The binder covers a mostly helical surface of a bacterial DUF6922 domain-containing protein. Part of this surface is charged and rich in arginine, part is a hydrophobic patch of tryptophan, phenylalanine and leucine, and short loops add polar groups at its borders.

Target sequence: MRKNKLPEFLKKYFWDVDFEKIDEEKGALFIIHRFLDRGNDKAIRWMWRTYSKNLISEVITKRRGFSPKTANFWADLLNIDKRKVVCLQTPYLKMRQMHWPY

Starting nanobody (VHH) sequence: EVQLVESGGGVVQPGGSLRLSCAASGSTSDVFFMAWYRQAPGKQRELVALISSNGFRYSADSVKGRFTISRVNAKDTVYLQMNSLRPEDTALYYCYMLRGGSTPNREYWGQGTLVTVSS

The two are predicted to dock like this:
Amino acid sequence: MRKNKLPEFLKKYFWDVDFEKIDEEKGALFIIHRFLDRGNDKAIRWMWRTYSKNLISEVITKRRGFSPKTANFWADLLNIDKRKVVCLQTPYLKMRQMHWPY
Amino acid sequence: EVQLVESGGGVVQPGGSLRLSCAASGSTSDVFFMAWYRQAPGKQRELVALISSNGFRYSADSVKGRFTISRVNAKDTVYLQMNSLRPEDTALYYCYMLRGGSTPNREYWGQGTLVTVSS
Repeated sequence: MRKNKLPEFLKKYFWDVDFEKIDEEKGALFIIHRFLDRGNDKAIRWMWRTYSKNLISEVITKRRGFSPKTANFWADLLNIDKRKVVCLQTPYLKMRQMHWPY
Repeated sequence: EVQLVESGGGVVQPGGSLRLSCAASGSTSDVFFMAWYRQAPGKQRELVALISSNGFRYSADSVKGRFTISRVNAKDTVYLQMNSLRPEDTALYYCYMLRGGSTPNREYWGQGTLVTVSS
């Protein structure tokens, strides 16, 4: 593996950016978010090997854009207080429709 | 530093049952979750079931209702109870452990135990 460059088998997850320019370290939060949302088992195991549990937990807790089902699954697996998970907060659940805030 | 030893595989008729066990040796203080994976000939390895350190359980849709993961004795031994077995469940079954930590997380794999479902 070349330093900070993602392995080629992950390219399919980054159709919307220039894959060759993605930096494993600088892009960590973006990469983790993508795999928690869309990764298969192989991508998620790569994520586990590459990033700490704490960094992965931060993404689930603080970022928007996860469905309630996805957020709930990862919060259970990571043993995260669901009251701290943005995508599981009452205003989001009342609407039942997630709007990306950007 | 951690070794996983599976047992309980064998040959069973369709509709039968087997119980797989996985014993972990070595340091198990930071176990994030343990899981069972399987790999059939010519197929990719797939997650079957997992159990987290706090008791959260997940099973793949293909085995939901038929397979149950459980833990005994302080989280260092896990079982997979396999009921209503089908020919498509034939595979090499692997125990898996993910240890959590600050960096990096550590993965461990057993050598596998073979399950054959045939008449």

Every complex described here is a computed model, and every binding outcome is a prediction drawn from it, not a measurement. Residues are numbered sequentially along each chain, without an antibody numbering scheme.

At the start, the binder's CDR1 and CDR2 lie around target L77, while CDR3 and nearby framework residues face target D41, R45, W48 and R49. Each trial makes one or more swaps in the template, meaning the best design so far, and is judged against it.

## Trial 1: N54H

Binder N54, in CDR2, rests against target N79 and hydrogen-bonds to it. What happens with N54H?

The result is a predicted gain, and H54 enters the template. The histidine still touches target N79, but also reaches L77 and hydrogen-bonds to the backbone of D76. Its ring probably suits this border because it adds packing surface while remaining polar.

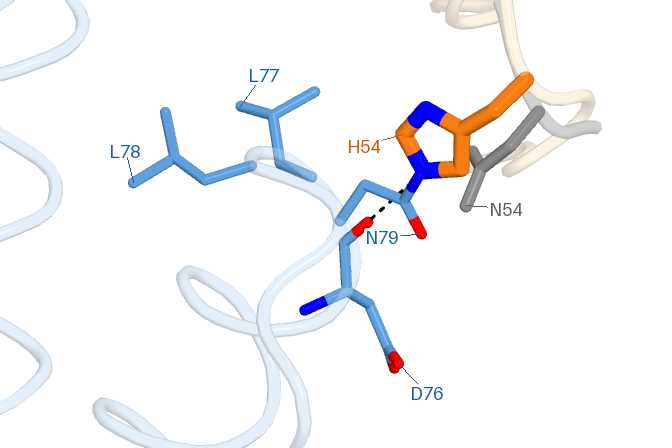
N54H beside target D76, L77, L78 and N79, with the old side chain gray, the new one orange and target residues blue. Here and below, any dashes link polar atoms that lie close in one sampled model; the text goes by what most predictions agree on, which may be fewer bonds.

## Trial 2: H54V

Binder H54 now bonds to the target's D76 backbone and touches L77 and N79. How does valine fare there, in H54V?

It brings a large predicted loss, so H54 stays. The variant has no reliable modeled placement from which to read contacts. One possibility is that a branched, nonpolar side chain fits poorly among this border's polar groups.

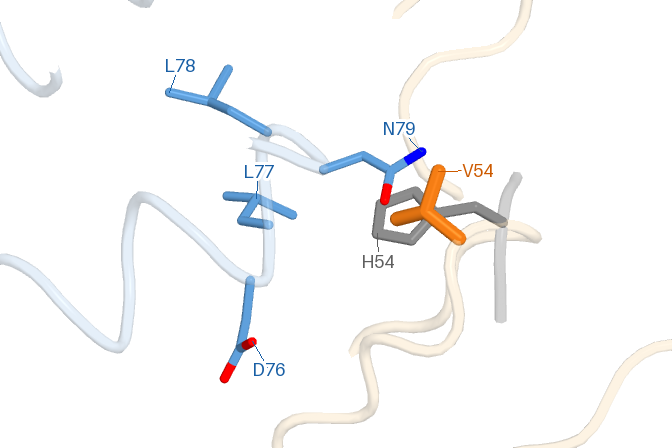
H54V laid onto the earlier design's pose, near target D76, L77, L78 and N79.

## Trial 3: P104R+R106K

In CDR3, binder P104 leans on target R49, while binder R106 has no lasting partner. What follows from P104R+R106K?

A gain is predicted, and both swaps are carried forward. R104 hydrogen-bonds to the backbone of target R49, and K106 remains unengaged. The new bond, or a loop freed from proline's constraint, could explain the gain, though the trial does not separate the swaps.

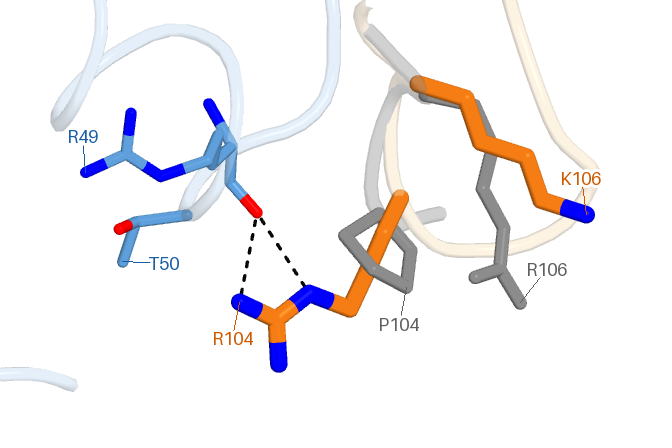
P104R+R106K, shown with target R49 and T50.

## Trial 4: F32L+Y96D+R104L

Binder F32 in CDR1 touches target K53. In CDR3, Y96 lies against target R45 and R104 bonds to the target's R49 backbone. Where does F32L+Y96D+R104L lead?

It leads to a large predicted loss, and the template stands. L32 still meets target K53 and L104 finds target Y51, but D96 makes no stable contact despite being opposite in charge to target R45. Binder H54 also loses its hold on target D76 and L77. Lost tyrosine packing may contribute, but no single swap can be blamed.

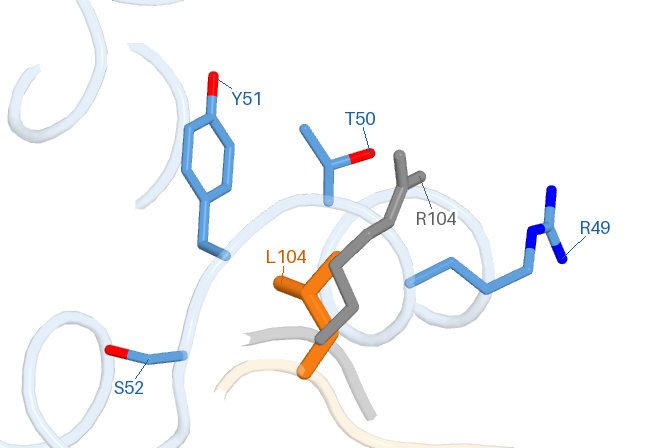
R104L, shown with target R49, T50, Y51 and S52.

## Trial 5: F32V+Y58G+N105E

Binder F32 meets target K53, Y58 in CDR2 meets target F73, and N105 in CDR3 hydrogen-bonds to the target backbone at W48 and Y51. What does F32V+Y58G+N105E do?

The predicted loss is large, and none of the swaps is kept. No dependable pose emerges, so any explanation rests on chemistry alone: glycine removes an aromatic ring, and glutamate cannot donate hydrogen bonds as asparagine does.

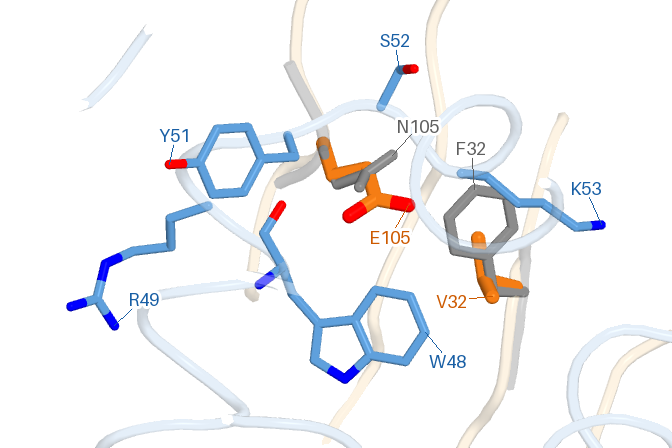
N105E and F32V laid onto the earlier design's pose, with target W48, R49, Y51, S52 and K53.

## Trial 6: F56K

Binder F56, in CDR2, nestles against target F73, D76 and L77. Given that mix of hydrophobic and acidic neighbors, how does F56K perform?

Lysine causes a large predicted loss, and F56 remains. K56 touches only target D76. Elsewhere, binder H54 leaves target L77, and binder E107 loses its salt bridge to target R45. A positive charge near the aspartate apparently cannot replace a ring covering the hydrophobic patch.

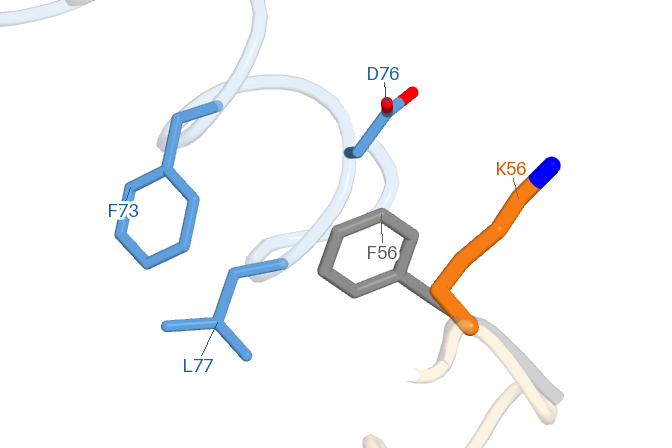
F56K beside target F73, D76 and L77.

## Trial 7: F56N

What if the same ring, lying on target F73, D76 and L77, gives way to a neutral amide in F56N?

Again a large loss is predicted, and the template is unchanged. N56 touches target D76 and hydrogen-bonds to its backbone, but misses F73 and L77. Binder H54 shifts its own bond from target D76 to N79 and leaves L77. Since charged and neutral replacements both suffer, missing hydrophobic contact is the likely common cause.

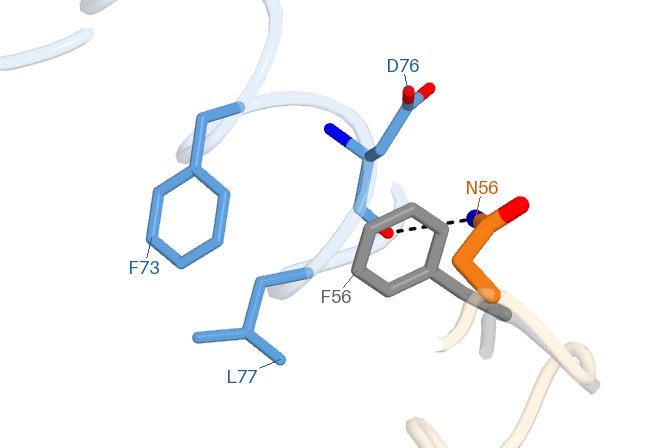
F56N beside target F73, D76 and L77.

## Trial 8: Y96R

Binder Y96 lies against target R45. What is the effect of Y96R?

This swap is dropped after a large predicted loss. R96 still contacts target R45, and the binder's own framework R45 now sits close to that same target arginine. Crowded positive charges probably make the contact unfavorable.

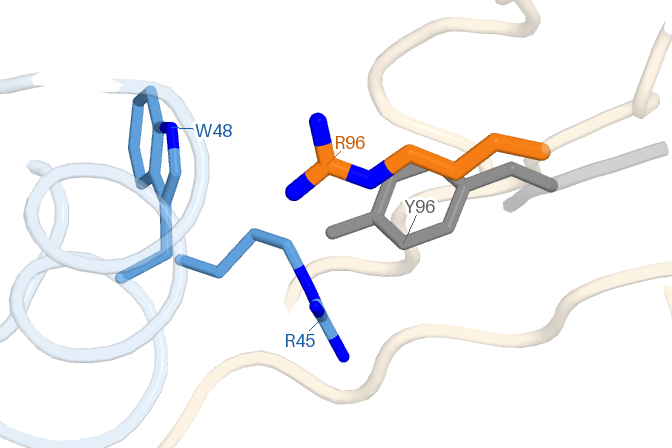
Y96R, shown with target R45 and W48.

## Trial 9: F33L

In CDR1, binder F33 spans target W48 and L77. What changes with F33L?

Predicted binding stays about level, and the template keeps F33. L33 only grazes target L77, while binder N105 picks up contact with target W48. That may compensate, or the ring may simply contribute little.

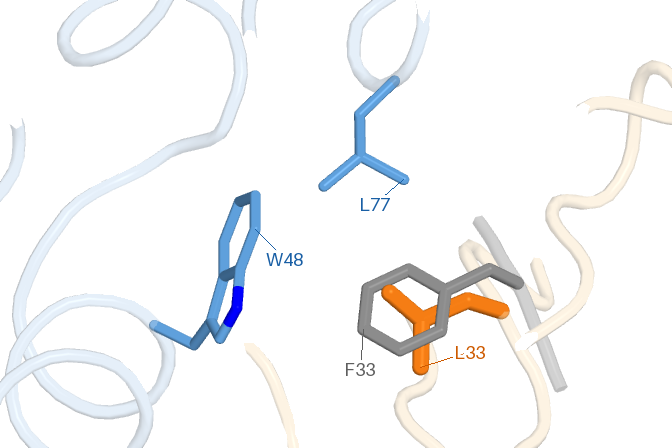
F33L beside target W48 and L77.

## Trial 10: H54L+Y58I

Binder H54 engages target D76, L77 and N79, and binder Y58 rests on target F73. How does CDR2 respond to H54L+Y58I?

The pair produces a large predicted loss and is set aside. I58 still reaches target F73, but L54 retains only target N79, without the backbone bond to D76. This echoes H54V and suggests a preference for polarity at 54, although losing the ring at 58 could also matter.

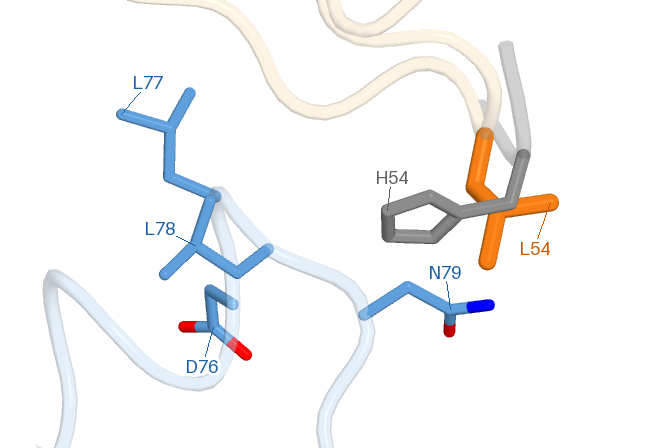
H54L beside target D76, L77, L78 and N79.

## Trial 11: Y96Q

With Y96Q, an uncharged amide replaces the binder ring that lies against target R45. Which way does the prediction move?

It moves to a loss, milder than with arginine, and Y96 stays. Q96 has no lasting contact, binder E107 stops packing against target R49, and binder R45 again approaches target R45. Avoiding positive charge at 96 seems insufficient: the tyrosine's flat face probably gives the target arginine a useful surface.

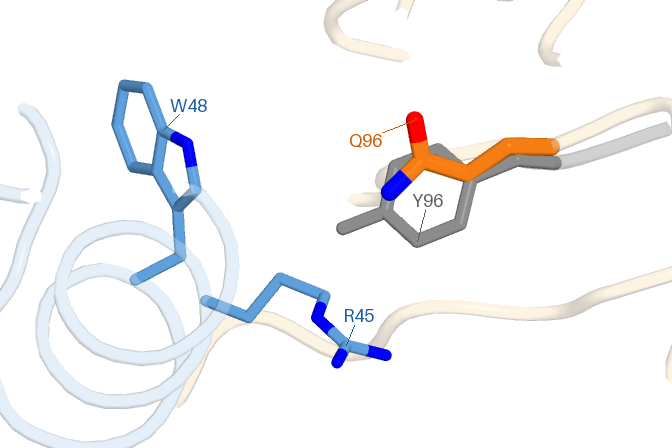
Y96Q, shown with target R45 and W48.

## Trial 12: F32I+H54S+T103V

Binder F32 touches target K53, binder H54 engages target D76, L77 and N79, and T103 in CDR3 has no regular partner. What comes of F32I+H54S+T103V?

A predicted gain puts all three into the template. I32 keeps target K53, S54 touches only target N79, and V103 forms a backbone-to-backbone hydrogen bond with target S52. Binder N105 adds a similar bond with target W48, binder R104 meets target T50, and the binder's own S52 reaches target L77.

Smaller side chains at 32 and 54 may let the loops settle closer, though no swap earns the credit alone. The bond from position 54 to target D76 is evidently dispensable here.

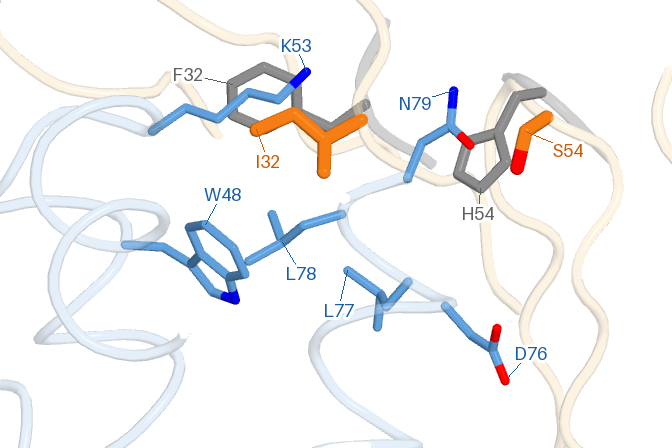
H54S and F32I, with target W48, K53, D76, L77, L78 and N79.

## Trial 13: F56V

Binder F56 still covers target F73, D76 and L77. How does a smaller hydrophobic residue compare, in F56V?

The outcome is a large predicted loss, so F56 is retained. V56 reaches only target D76, and CDR3 loses the V103 bond to target S52 and the R104 contacts with target R49 and T50. Hydrophobicity alone appears inadequate without the ring's reach.

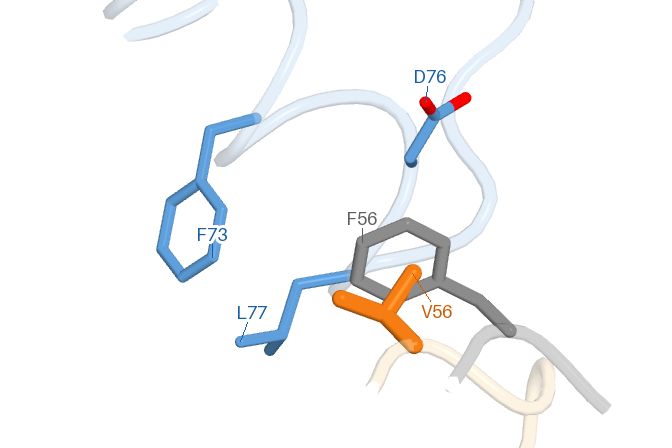
F56V beside target F73, D76 and L77.

## Trial 14: S102T

Binder S102, in CDR3, just brushes target S52. What does the extra methyl group of S102T do?

It makes no appreciable predicted difference, and S102 stays. T102 skims target S52 just as lightly, which suggests a position too peripheral for so modest a swap to matter.

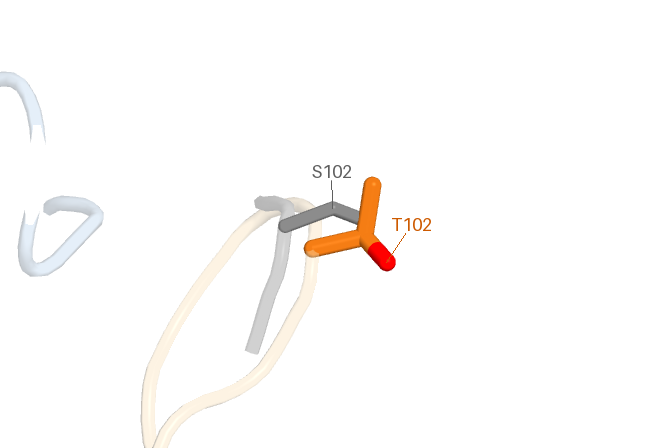
S102T, with no target residue near enough to be drawn.

## Trial 15: I32F+R104P

Binder I32 touches target K53, and binder R104 lies along target R49 and T50. What happens when I32F+R104P restores their starting residues?

A large predicted loss follows, leaving the template as it is. F32 touches target W48, K53 and L78, while P104 keeps only target R49. Binder V103 rests against target S52 but loses its backbone bond, and binder S52 leaves target L77. The bulky ring, the rigid proline or both may hinder the loops' fit, even though position 32 touches more of the target.

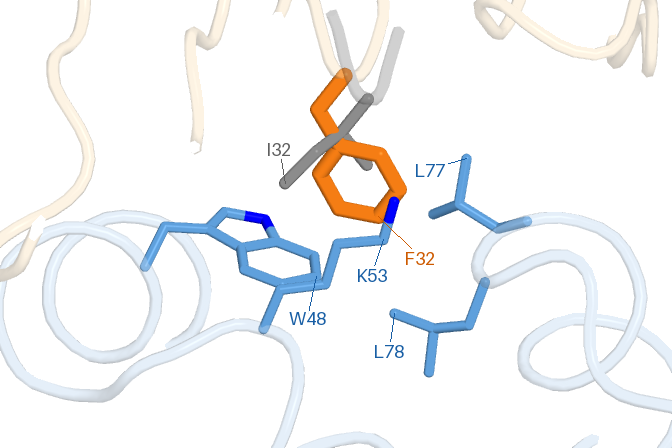
I32F, shown with target W48, K53, L77 and L78.

## Trial 16: I32F+V103T+R104P

Binder V103 bonds through its backbone to target S52, while I32 and R104 meet target K53, R49 and T50. What if all three revert, in I32F+V103T+R104P?

The prediction is a loss, though a smaller one, and the template holds. F32 spreads over target W48, K53, L77 and L78, T103 only grazes target S52, and P104 keeps target R49. Binder S52 again leaves target L77. This variant differs from the previous one only at 103, so valine seems to offer no advantage alongside F32 and P104. The contacts do not clearly explain why.

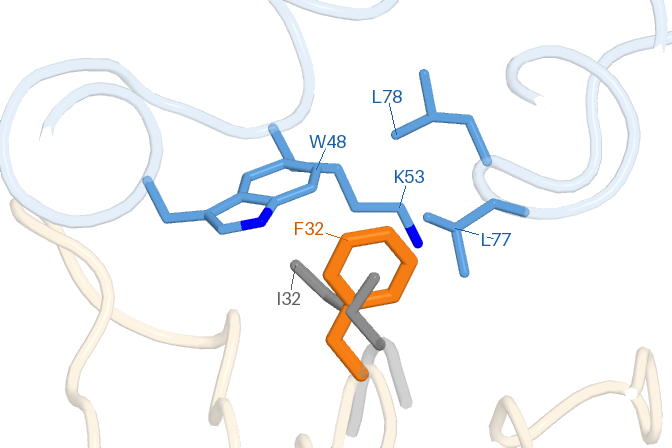
I32F beside target W48, K53, L77 and L78.

## Trial 17: Y96E+N105R

Binder Y96 lies against target R45, and binder N105 touches target W48 while bonding to the backbone of W48 and Y51. How does Y96E+N105R turn out?

It gives a large predicted loss, and neither swap is adopted. E96 scarcely reaches target R45, and R105 has no stable contact. Binder K106 gains a bond to the target's Y51 backbone, but binder F33, V103 and R104 each lose an interaction. Removing the ring and the compact amide may both contribute.

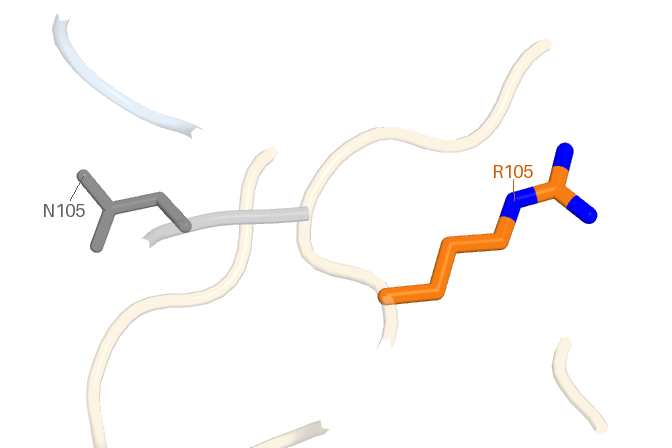
N105R with the old binder laid onto the new pose and no target residue close enough to draw.

## What the target wants

The best design comes from trial 12. It carries F32I+N54S+T103V+P104R+R106K relative to the start and shows a large predicted gain over it.

Final sequence: EVQLVESGGGVVQPGGSLRLSCAASGSTSDVIFMAWYRQAPGKQRELVALISSSGFRYSADSVKGRFTISRVNAKDTVYLQMNSLRPEDTALYYCYMLRGGSVRNKEYWGQGTLVTVSS

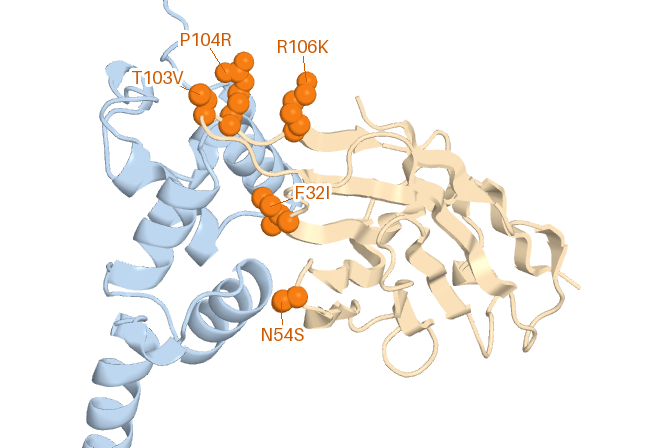
The whole final complex, with the target pale blue, the binder pale orange and side chains that differ from the start as orange spheres.

The predictions most clearly favor aromatic rings at binder 56 and 96: phenylalanine over target F73 and L77, and tyrosine against target R45. Binder 33 is more forgiving and accepts leucine. At 54 they favor a polar residue, either histidine or, alongside I32 and V103, serine.

They also favor a CDR3 that hydrogen-bonds to the target backbone at W48, Y51 and S52, through binder N105 and the main chain of V103, with I32 and R104 in support. The evidence for these residues comes from combined swaps, so they are best treated as a set. Binder E107 forms salt bridges with target R45 and R49, and binder Y37, L50 and W109 meet target D41, L77 and R45 respectively, but none of these positions is tested.

The predictions disfavor small or polar replacements at 56, aliphatic ones at 54 and positive charge at 96. Acids at 96 and charged residues at 105 appear only in combinations that lose. On this surface, a well-fitting ring is expected to serve better than a charge that merely complements a neighbor.